# A minibinder for a cyanobacterial-group AAA+ ATPase domain

The surface covered by the binder consists of a target helix, the loop that follows it and the neighboring strands, and it mixes exposed hydrophobic side chains with charged ones. The target is an AAA+ ATPase domain-containing protein from the Cyanobacteriota/Melainabacteria group, possibly just one domain of it, and the binder is a helical protein of 64 residues. All structures, and all gains, losses and neutral effects, are estimated by computation rather than measured.

Target sequence: MKNIFLTGKPGCGKTSLIKEIIFRLKDTKAEGFFTSEIREKGERKGFKITSLSGKEAVMAHVDFESPFKVSKYKVSVENLEKIGLGSLNKAIQEADLIVIDEIGKMELFSERIKQAILDALESPKRVLGTITQSDIKFANEIKRRKDTLILEVTRENREELVNRIVKLIYG

Starting binder: MTEEEIVRRVRRAIAYLEGSRDPMSDEEFDELFEIMRDFLERSPDSALYIELMRAFKRYVRRNR

Co-folded model of the target and the binder:
């Protein structure tokens, strides 16, 4: 399988699992992006996007003004594209492993991000990422690709998945 | 262990990786992986993770 995507409940450790895998892949150059929560005094206020080259921006925030929203979080498509497109384009050109965390509701507001994701999936490069459990047509089409493996992360299978995915990528 | 202590351990690991010219022993390697795993369990800062990951990858390239 060329493309591997993790699913699972929020907070099940999908992002941490990908970070551990990348770390264990000693000789593999990884590029792409992570997303993470922004918390202020213990309360989640938004999300940031961080490229593996270290560039980051606030992707979504309760205080933003935008017509693009998921729950109370307003999405900056501009910031999403600045970091997300830059990192995916670099990954397609230069990396051994393309990292996409996450193919989700916020990321899919951008048609340019959708196209960059498809370009990564069609490339000869391996893709490792996370994908929403939500019933979204674009995400569902990715899950049905014959070159794509979907793995659900649970607390019980984390170590097994790390070992399995490292073996699949090296193997 | 506090989040501050975990961050200090990660930063010491980064400094070691950036300064080291010698291959790590198996024990040192095991210790590095434990530091990384402990950091990831505490909802890690992506920026600091990237610093650690890049330092480790550069170290590996130098010591092939």
């Amino acid at each position: 399988m060329k493309n591997i995507f993790l699913t699972g409940k929020p907070g099940c450790g999908k992002t941490s699992l990908i970070k551990e895998i990348i770390f264990r892949l000693k000789d593999t150059k990884a590029e792409g992006f992570f997303t993470s929560e922004i918390r202020e005094k213990g309360e989640r206020k938004g999300f940031k996007i961080t490229s593996l080259s270290g560039k980051e921006a606030v992707m979504a925030h309760v205080d933003f003004e935008s017509p693009f929203k998921v729950s109370k979080y307003k999405v900056s498509v501009e910031n999403l594209e600045k970091i997300g497109l830059g990192s995916l384009n670099k990954a397609i050109q230069e990396a051994d492993l393309i990292v996409i965390d996450e193919i989700g509701k916020m990321e899919l507001f951008s048609e340019r991000i959708k196209q960059a994701i498809l370009d990564a999936l069609e490339s000869p490069k391996r893709v490792l990422g996370t994908i929403t459990q939500s019933d979204i047509k674009f995400a569902n089409e990715i899950k049905r690709r014959k070159d794509t493996l979907i793995l659900e992360v649970t607390r019980e299978n984390r170590e097994e998945l790390v070992n399995r995915i490292v073996k699949l990528i090296y193997g | 262990m506090t989040e501050e202590e975990i961050v200090r351990r990660v930063r010491r690991a980064i400094a070691y990786l950036e300064g080291s010219r010698d291959p790590m022993s198996d024990e040192e390697f095991d210790e590095l992986f434990e530091i990384m795993r402990d950091f990831l369990e505490r909802s890690p800062d992506s920026a600091l993770y990237i610093e650690l990951m890049r330092a480790f990858k550069r170290y590996v390239r130098r010591n092939r």

The target helix presents Ser16, Lys19, Glu20, Ile22, Phe23 and Arg24, and the following loop presents Lys26. Alongside lie the target's Phe34 and Thr50, on strands, and its Leu52, in another loop. The binder meets this surface mainly with helices 2 and 3. Each step applies one or more replacements to the reference, which is the best design up to that point and initially the starting binder.

## The target helix and the loop after it

Step 1, M36L, is predicted to impair binding severely. The binder's Met36, in helix 2, lies against target Glu20 and Phe23, whereas the leucine variant cannot be placed reliably on the target. Both side chains are hydrophobic, so shape is the likelier problem: branched leucine may not fit where flexible methionine does.

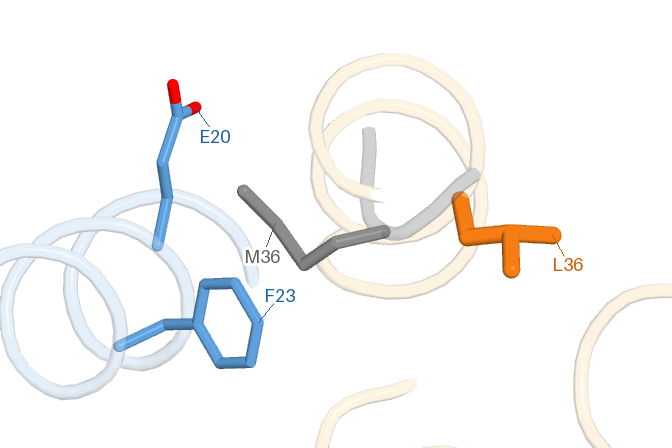
M36L near target Glu20 and Phe23, with the variant laid onto the earlier pose; in the close-ups the old side chain is gray, the new one orange and target residues blue. Only one of the repeated predictions is pictured each time, with dashes for its possible hydrogen bonds; some don't hold up in repeat predictions, and the text doesn't count them.

Step 2, R37I/K57Q, is computed to be highly unfavorable. In the reference, binder Arg37 (helix 2) forms a salt bridge with target Glu20, despite lying near the like charge of target Arg24. Binder Lys57 (helix 3) hydrogen-bonds to the target backbone at Ile22, Leu25 and Thr28. The variant has no dependable bound model. Isoleucine cannot form the salt bridge and glutamine has less reach than lysine, but their effects cannot be separated.

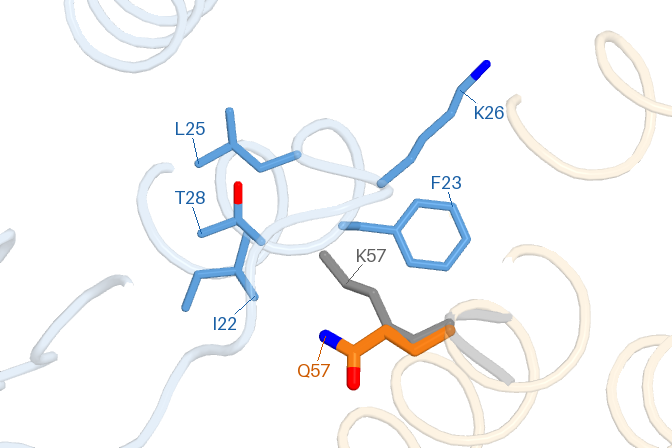
K57Q, laid onto the earlier pose, with target Ile22, Phe23, Leu25, Lys26 and Thr28.

With Y49R in step 3, predicted binding is much weaker. Binder Tyr49, in helix 3, rests against target Lys19 and Phe34 and hydrogen-bonds to the Lys19 backbone. The arginine variant finds no convincing placement, plausibly because it gives up the ring and brings a positive charge next to a lysine.

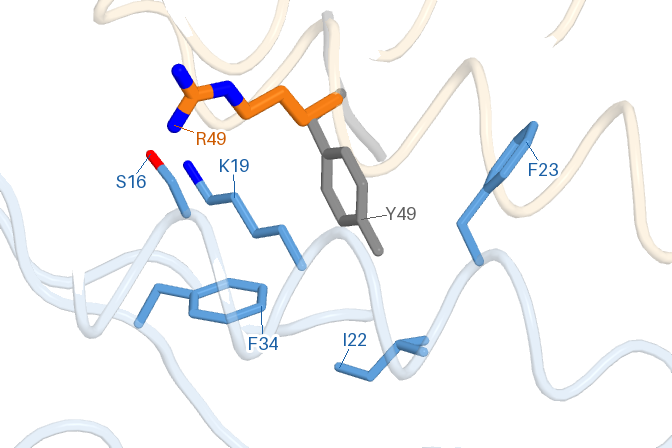
Y49R, laid onto the earlier pose, with target Ser16, Lys19, Ile22, Phe23 and Phe34.

Step 4, F29D/L52F/F56W, is predicted to be strongly deleterious. Binder Phe29 (helix 2) contacts target Lys26, binder Leu52 (helix 3) contacts target Phe23, and binder Phe56 (helix 3) contacts both. The variant's position on the target is uncertain. Adding a charge and enlarging two side chains may disrupt this hydrophobic cluster, though no single replacement can be blamed.

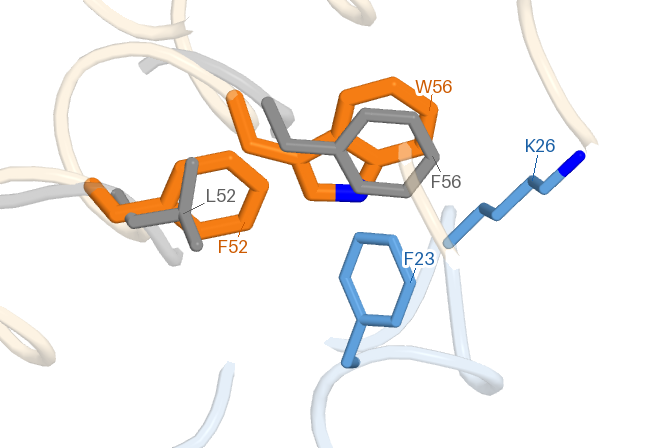
F56W and L52F beside target Phe23 and Lys26.

The F29M/K57F variant of step 5 is expected to be a far weaker binder, and no reliable complex emerges. Binder Phe29 and Lys57 both lie against target Lys26 in the reference. Methionine removes the ring at position 29, and phenylalanine at 57 cannot donate hydrogen bonds to the target backbone. Either change could be responsible.

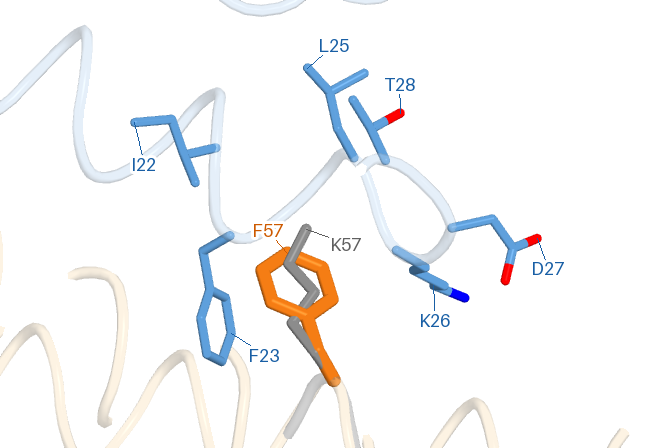
K57F, laid onto the earlier pose, with target Ile22, Phe23 and Leu25 through Thr28.

Step 6, I50V/K57H/Y59Q, is predicted to improve binding, and all three helix 3 replacements enter the reference. Binder Val50 keeps isoleucine's contact with target Leu52. His57 trades the lysine's hydrogen bonds for one to the backbone of target Lys26, and position 59 has no lasting target contact before or after. Elsewhere, binder Phe29 gains contact with target Phe23, and binder Val60 shifts from target Lys26 to Asp27. The credit cannot be assigned, but lysine is evidently not required at 57.

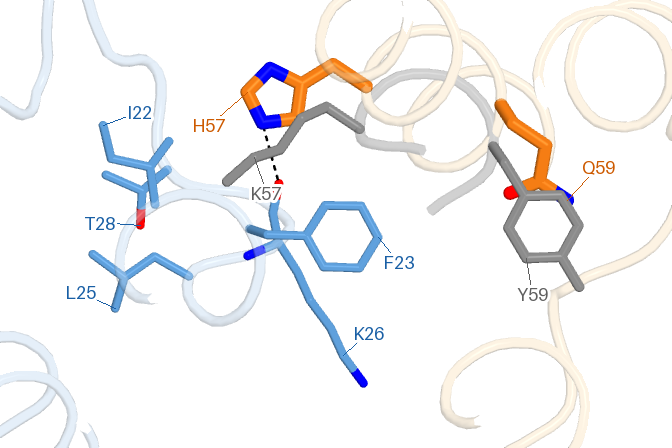
K57H and Y59Q with target Ile22, Phe23, Leu25, Lys26 and Thr28.

Step 7, M53L, is computed to be highly favorable and is carried forward. Position 53, in binder helix 3, lies against target Ile22 and Phe23 with either side chain, so the contacts alone do not explain the gain. Leucine may fill this hydrophobic spot more snugly, with less flexibility to lose on binding.

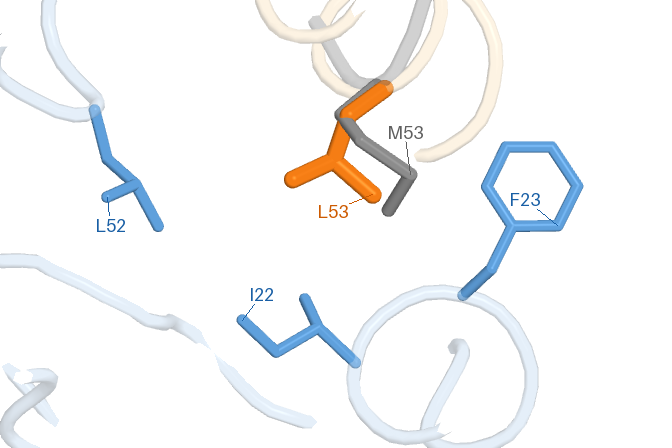
M53L with target Ile22, Phe23 and Leu52.

## The target strands and the flanks of Phe23

Step 8, D45E/Y49F/R54K, is predicted to impair binding greatly, leaving no dependable docked model. Binder Asp45, in the loop before helix 3, formed a salt bridge with target Lys48 at the start but now sits near the like charge of target Glu56. Glutamate retains that charge. Phenylalanine at 49 lacks the hydroxyl for bonding to the target Lys19 backbone, while binder Arg54 only grazes target Leu52 and Ser53. The hydroxyl is a plausible loss, but it is not tested alone.

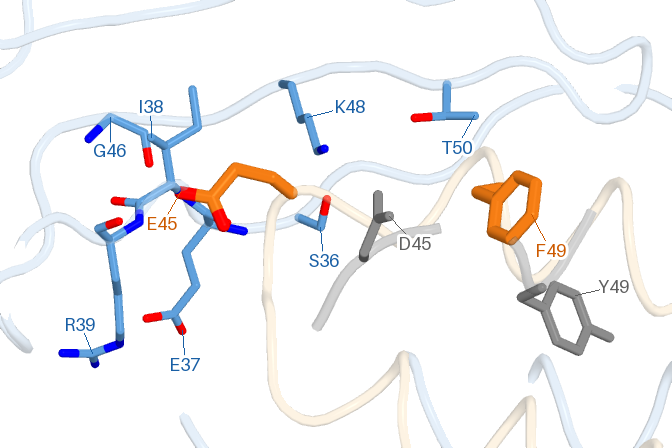
Y49F and D45E, laid onto the earlier pose, with target residues including Ser36, Glu37, Lys48 and Thr50.

Predicted binding is much weaker with L32A/D45E/R61K in step 9, and the binder's placement is unresolved. Alanine at 32, in helix 2, removes most of a side chain that covers target Phe23. Glutamate at 45 keeps a negative charge in a loop near target Glu56, and binder Arg61 has only marginal contact around target Asp27. Lost hydrophobic cover is one possible explanation among these changes.

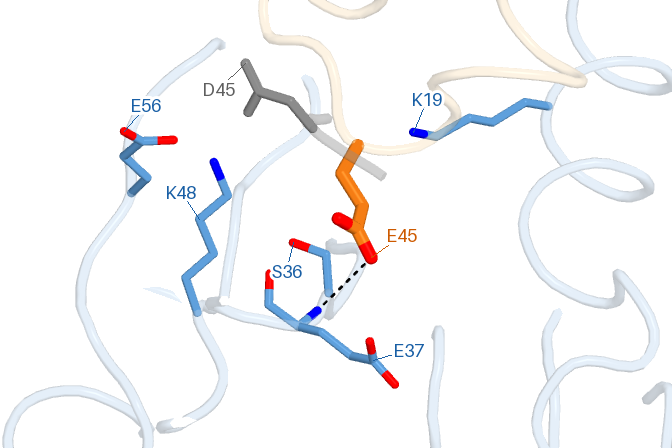
D45E with target Lys19, Ser36, Glu37, Lys48 and Glu56.

Step 10, S46L/F56M, is predicted to be strongly deleterious, with no trustworthy bound arrangement. Binder Ser46, early in helix 3, hydrogen-bonds to target Lys19 and sits against target Phe34 and Thr50. Leucine is bulkier and cannot make that bond. Methionine at 56 also removes the ring next to target Phe23 and Lys26, so the cause could lie at either end of the helix.

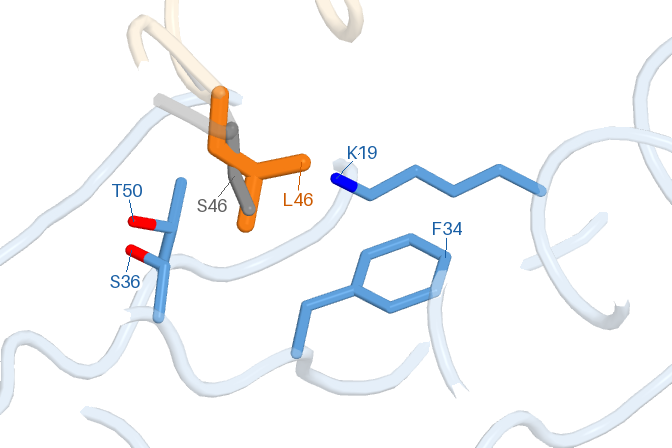
S46L with target Lys19, Phe34, Ser36 and Thr50.

F56Y, step 11, is predicted to be neutral, and the reference keeps phenylalanine. Tyrosine contacts the same target residues, Phe23 and Lys26. The shared ring appears to do the work, with the hydroxyl tolerated but adding no evident benefit.

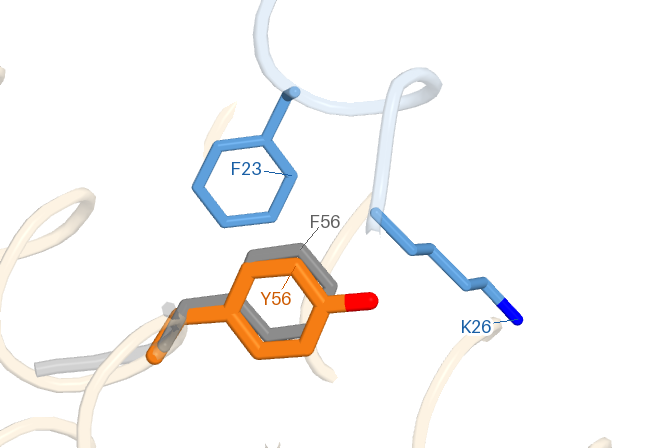
F56Y beside target Phe23 and Lys26.

Step 12, D45E/F56N, is computed to be very unfavorable, and the variant cannot be positioned with confidence. Small, polar asparagine is probably a poor substitute for the ring against target Phe23 and Lys26. However, the accompanying glutamate could reach closer to target Glu56. D45E appears only in combinations, so its own effect is unknown.

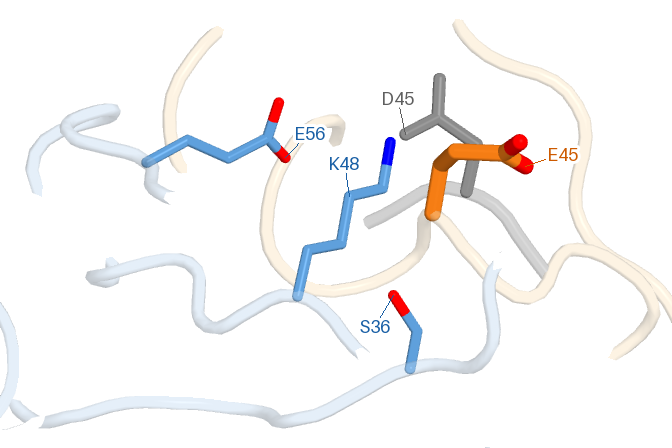
D45E, laid onto the earlier pose, with target Ser36, Lys48 and Glu56.

## The charged rim and adjoining hydrophobic contacts

The R37N variant of step 13 is expected to be a much weaker binder. In the current reference, binder Arg37 forms salt bridges with target Glu20 and Glu159. Short, uncharged asparagine loses them and only brushes Glu20. As a lone replacement, it suggests that reach and positive charge are valuable at this acidic patch.

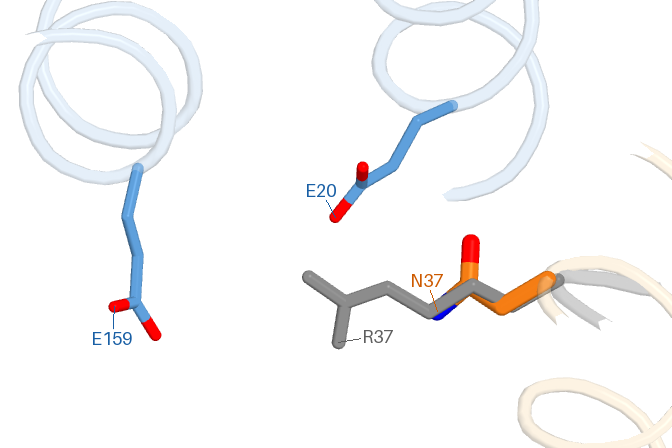
R37N with target Glu20 and Glu159.

With V60L in step 14, predicted binding is essentially unchanged, and valine stays. The contact made by this helix 3 position moves from target Asp27 to Lys26. Here at the edge of the interface, either aliphatic side chain seems adequate.

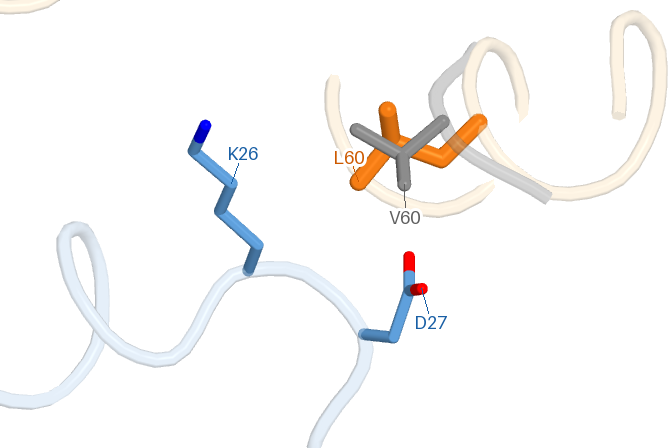
V60L beside target Lys26 and Asp27.

Step 15, F33A/R37K/L53I, is predicted to impair binding. Binder Phe33, in helix 2, spans target Glu20, Phe23 and Arg24, while alanine reaches only Phe23. Lysine at 37 touches target Glu20 but makes neither of arginine's salt bridges and lies near target Arg24, so a positive charge alone seems insufficient. Isoleucine at 53 keeps target Ile22 and Phe23 and adds target Leu52. The helix 2 losses are the more obvious suspects, although neighboring contacts also shift and nothing is isolated.

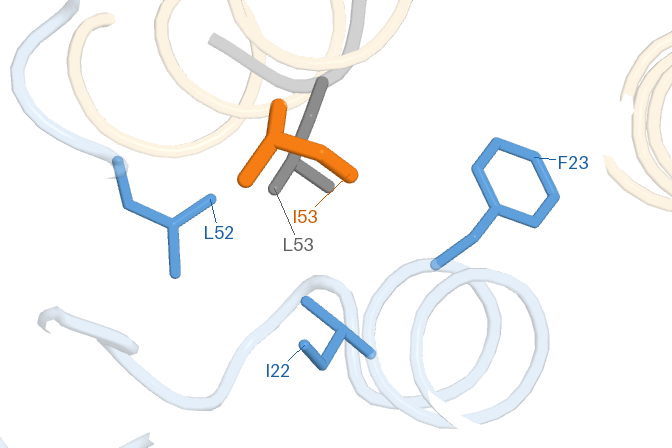
L53I with target Ile22, Phe23 and Leu52.

Step 16, S46M, is computed to be highly unfavorable and yields no reliable complex. Methionine cannot reproduce the serine's hydrogen bond to target Lys19 and may crowd target Phe34 and Thr50. Together with the leucine in step 10, this points to a site suited to a small polar residue.

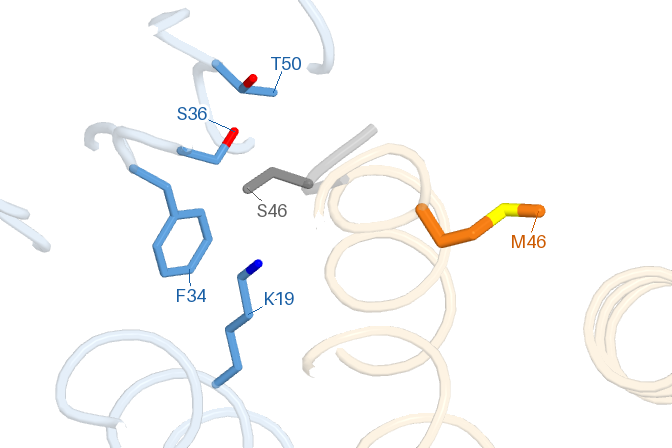
S46M, laid onto the earlier pose, with target Lys19, Phe34, Ser36 and Thr50.

Step 17, F33Y/P44S, is predicted to be beneficial, and both replacements join the reference. Binder Tyr33 keeps the ring against target Phe23 and Arg24 and adds a hydrogen bond to target Glu20. In the binder loop, Pro44 had a backbone hydrogen bond to target Ser36, whereas serine makes only glancing contact nearby. The tyrosine hydroxyl is an attractive explanation, but a change in loop flexibility could also contribute.

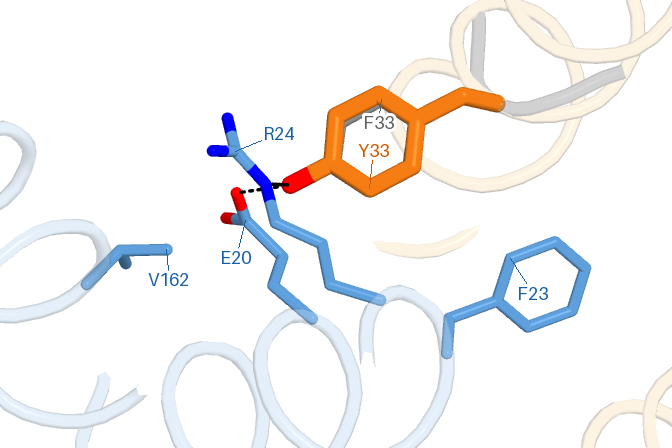
F33Y with target Glu20, Phe23, Arg24 and Val162.

Predicted binding is weaker with M36I/R37Y in step 18. Isoleucine at 36 keeps methionine's contact with target Phe23 but loses Glu20. Tyrosine at 37 lies against Glu20 without arginine's salt bridges to it and to Glu159. Binder Tyr33 and Leu40 gain nonpolar contact with Glu20, apparently too little to compensate, and Leu40 loses target Ser16. Either replacement may account for the decline.

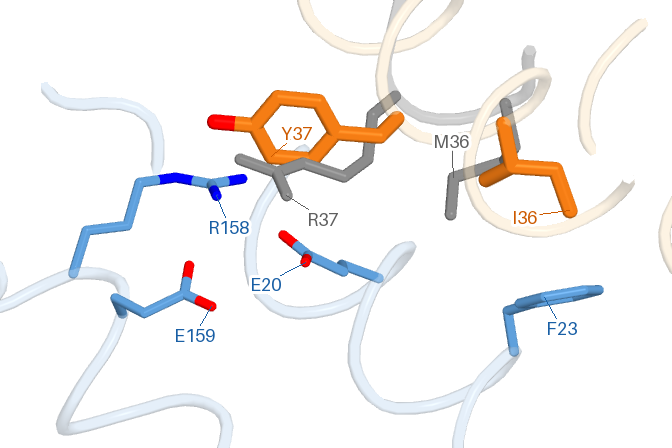
R37Y and M36I with target Glu20, Phe23, Arg158 and Glu159.

## The whole interface

The best design is the reference from step 17, carrying F33Y/P44S/I50V/M53L/K57H/Y59Q. It is expected to be a much stronger binder than the starting design, and its interface is modelled with confidence.

Final binder: MTEEEIVRRVRRAIAYLEGSRDPMSDEEFDELYEIMRDFLERSSDSALYVELLRAFHRQVRRNR

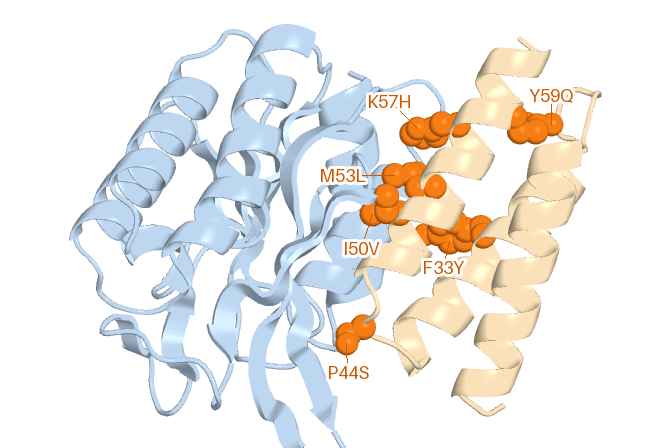
The final complex, with the target pale blue, the binder pale orange and side chains that differ from the start as orange spheres.

The predictions favor a hydrophobic enclosure of target Phe23, built from binder Phe29, Leu32, Tyr33 and Met36 in helix 2 and Tyr49, Leu52, Leu53 and Phe56 in helix 3. Shape matters within it: lone replacements favor leucine over methionine at 53, but methionine over leucine at 36. Position 56 accepts phenylalanine or tyrosine, and the more peripheral position 60 accepts valine or leucine.

Around this core, the predictions favor well-placed polar groups. Binder Arg37 reaches target Glu20 and Glu159, and binder Ser46 and Tyr49 hydrogen-bond to target Lys19. Tyr33 adds a bond to Glu20, although its benefit is seen only together with P44S.

The clearest things to avoid, as predicted, are a short neutral residue at binder position 37, a bulky hydrophobic one at 46 and arginine in place of the ring at 49. Shrinking the side chains around target Phe23 or making them charged is also disfavored, though much of that evidence comes from combined replacements.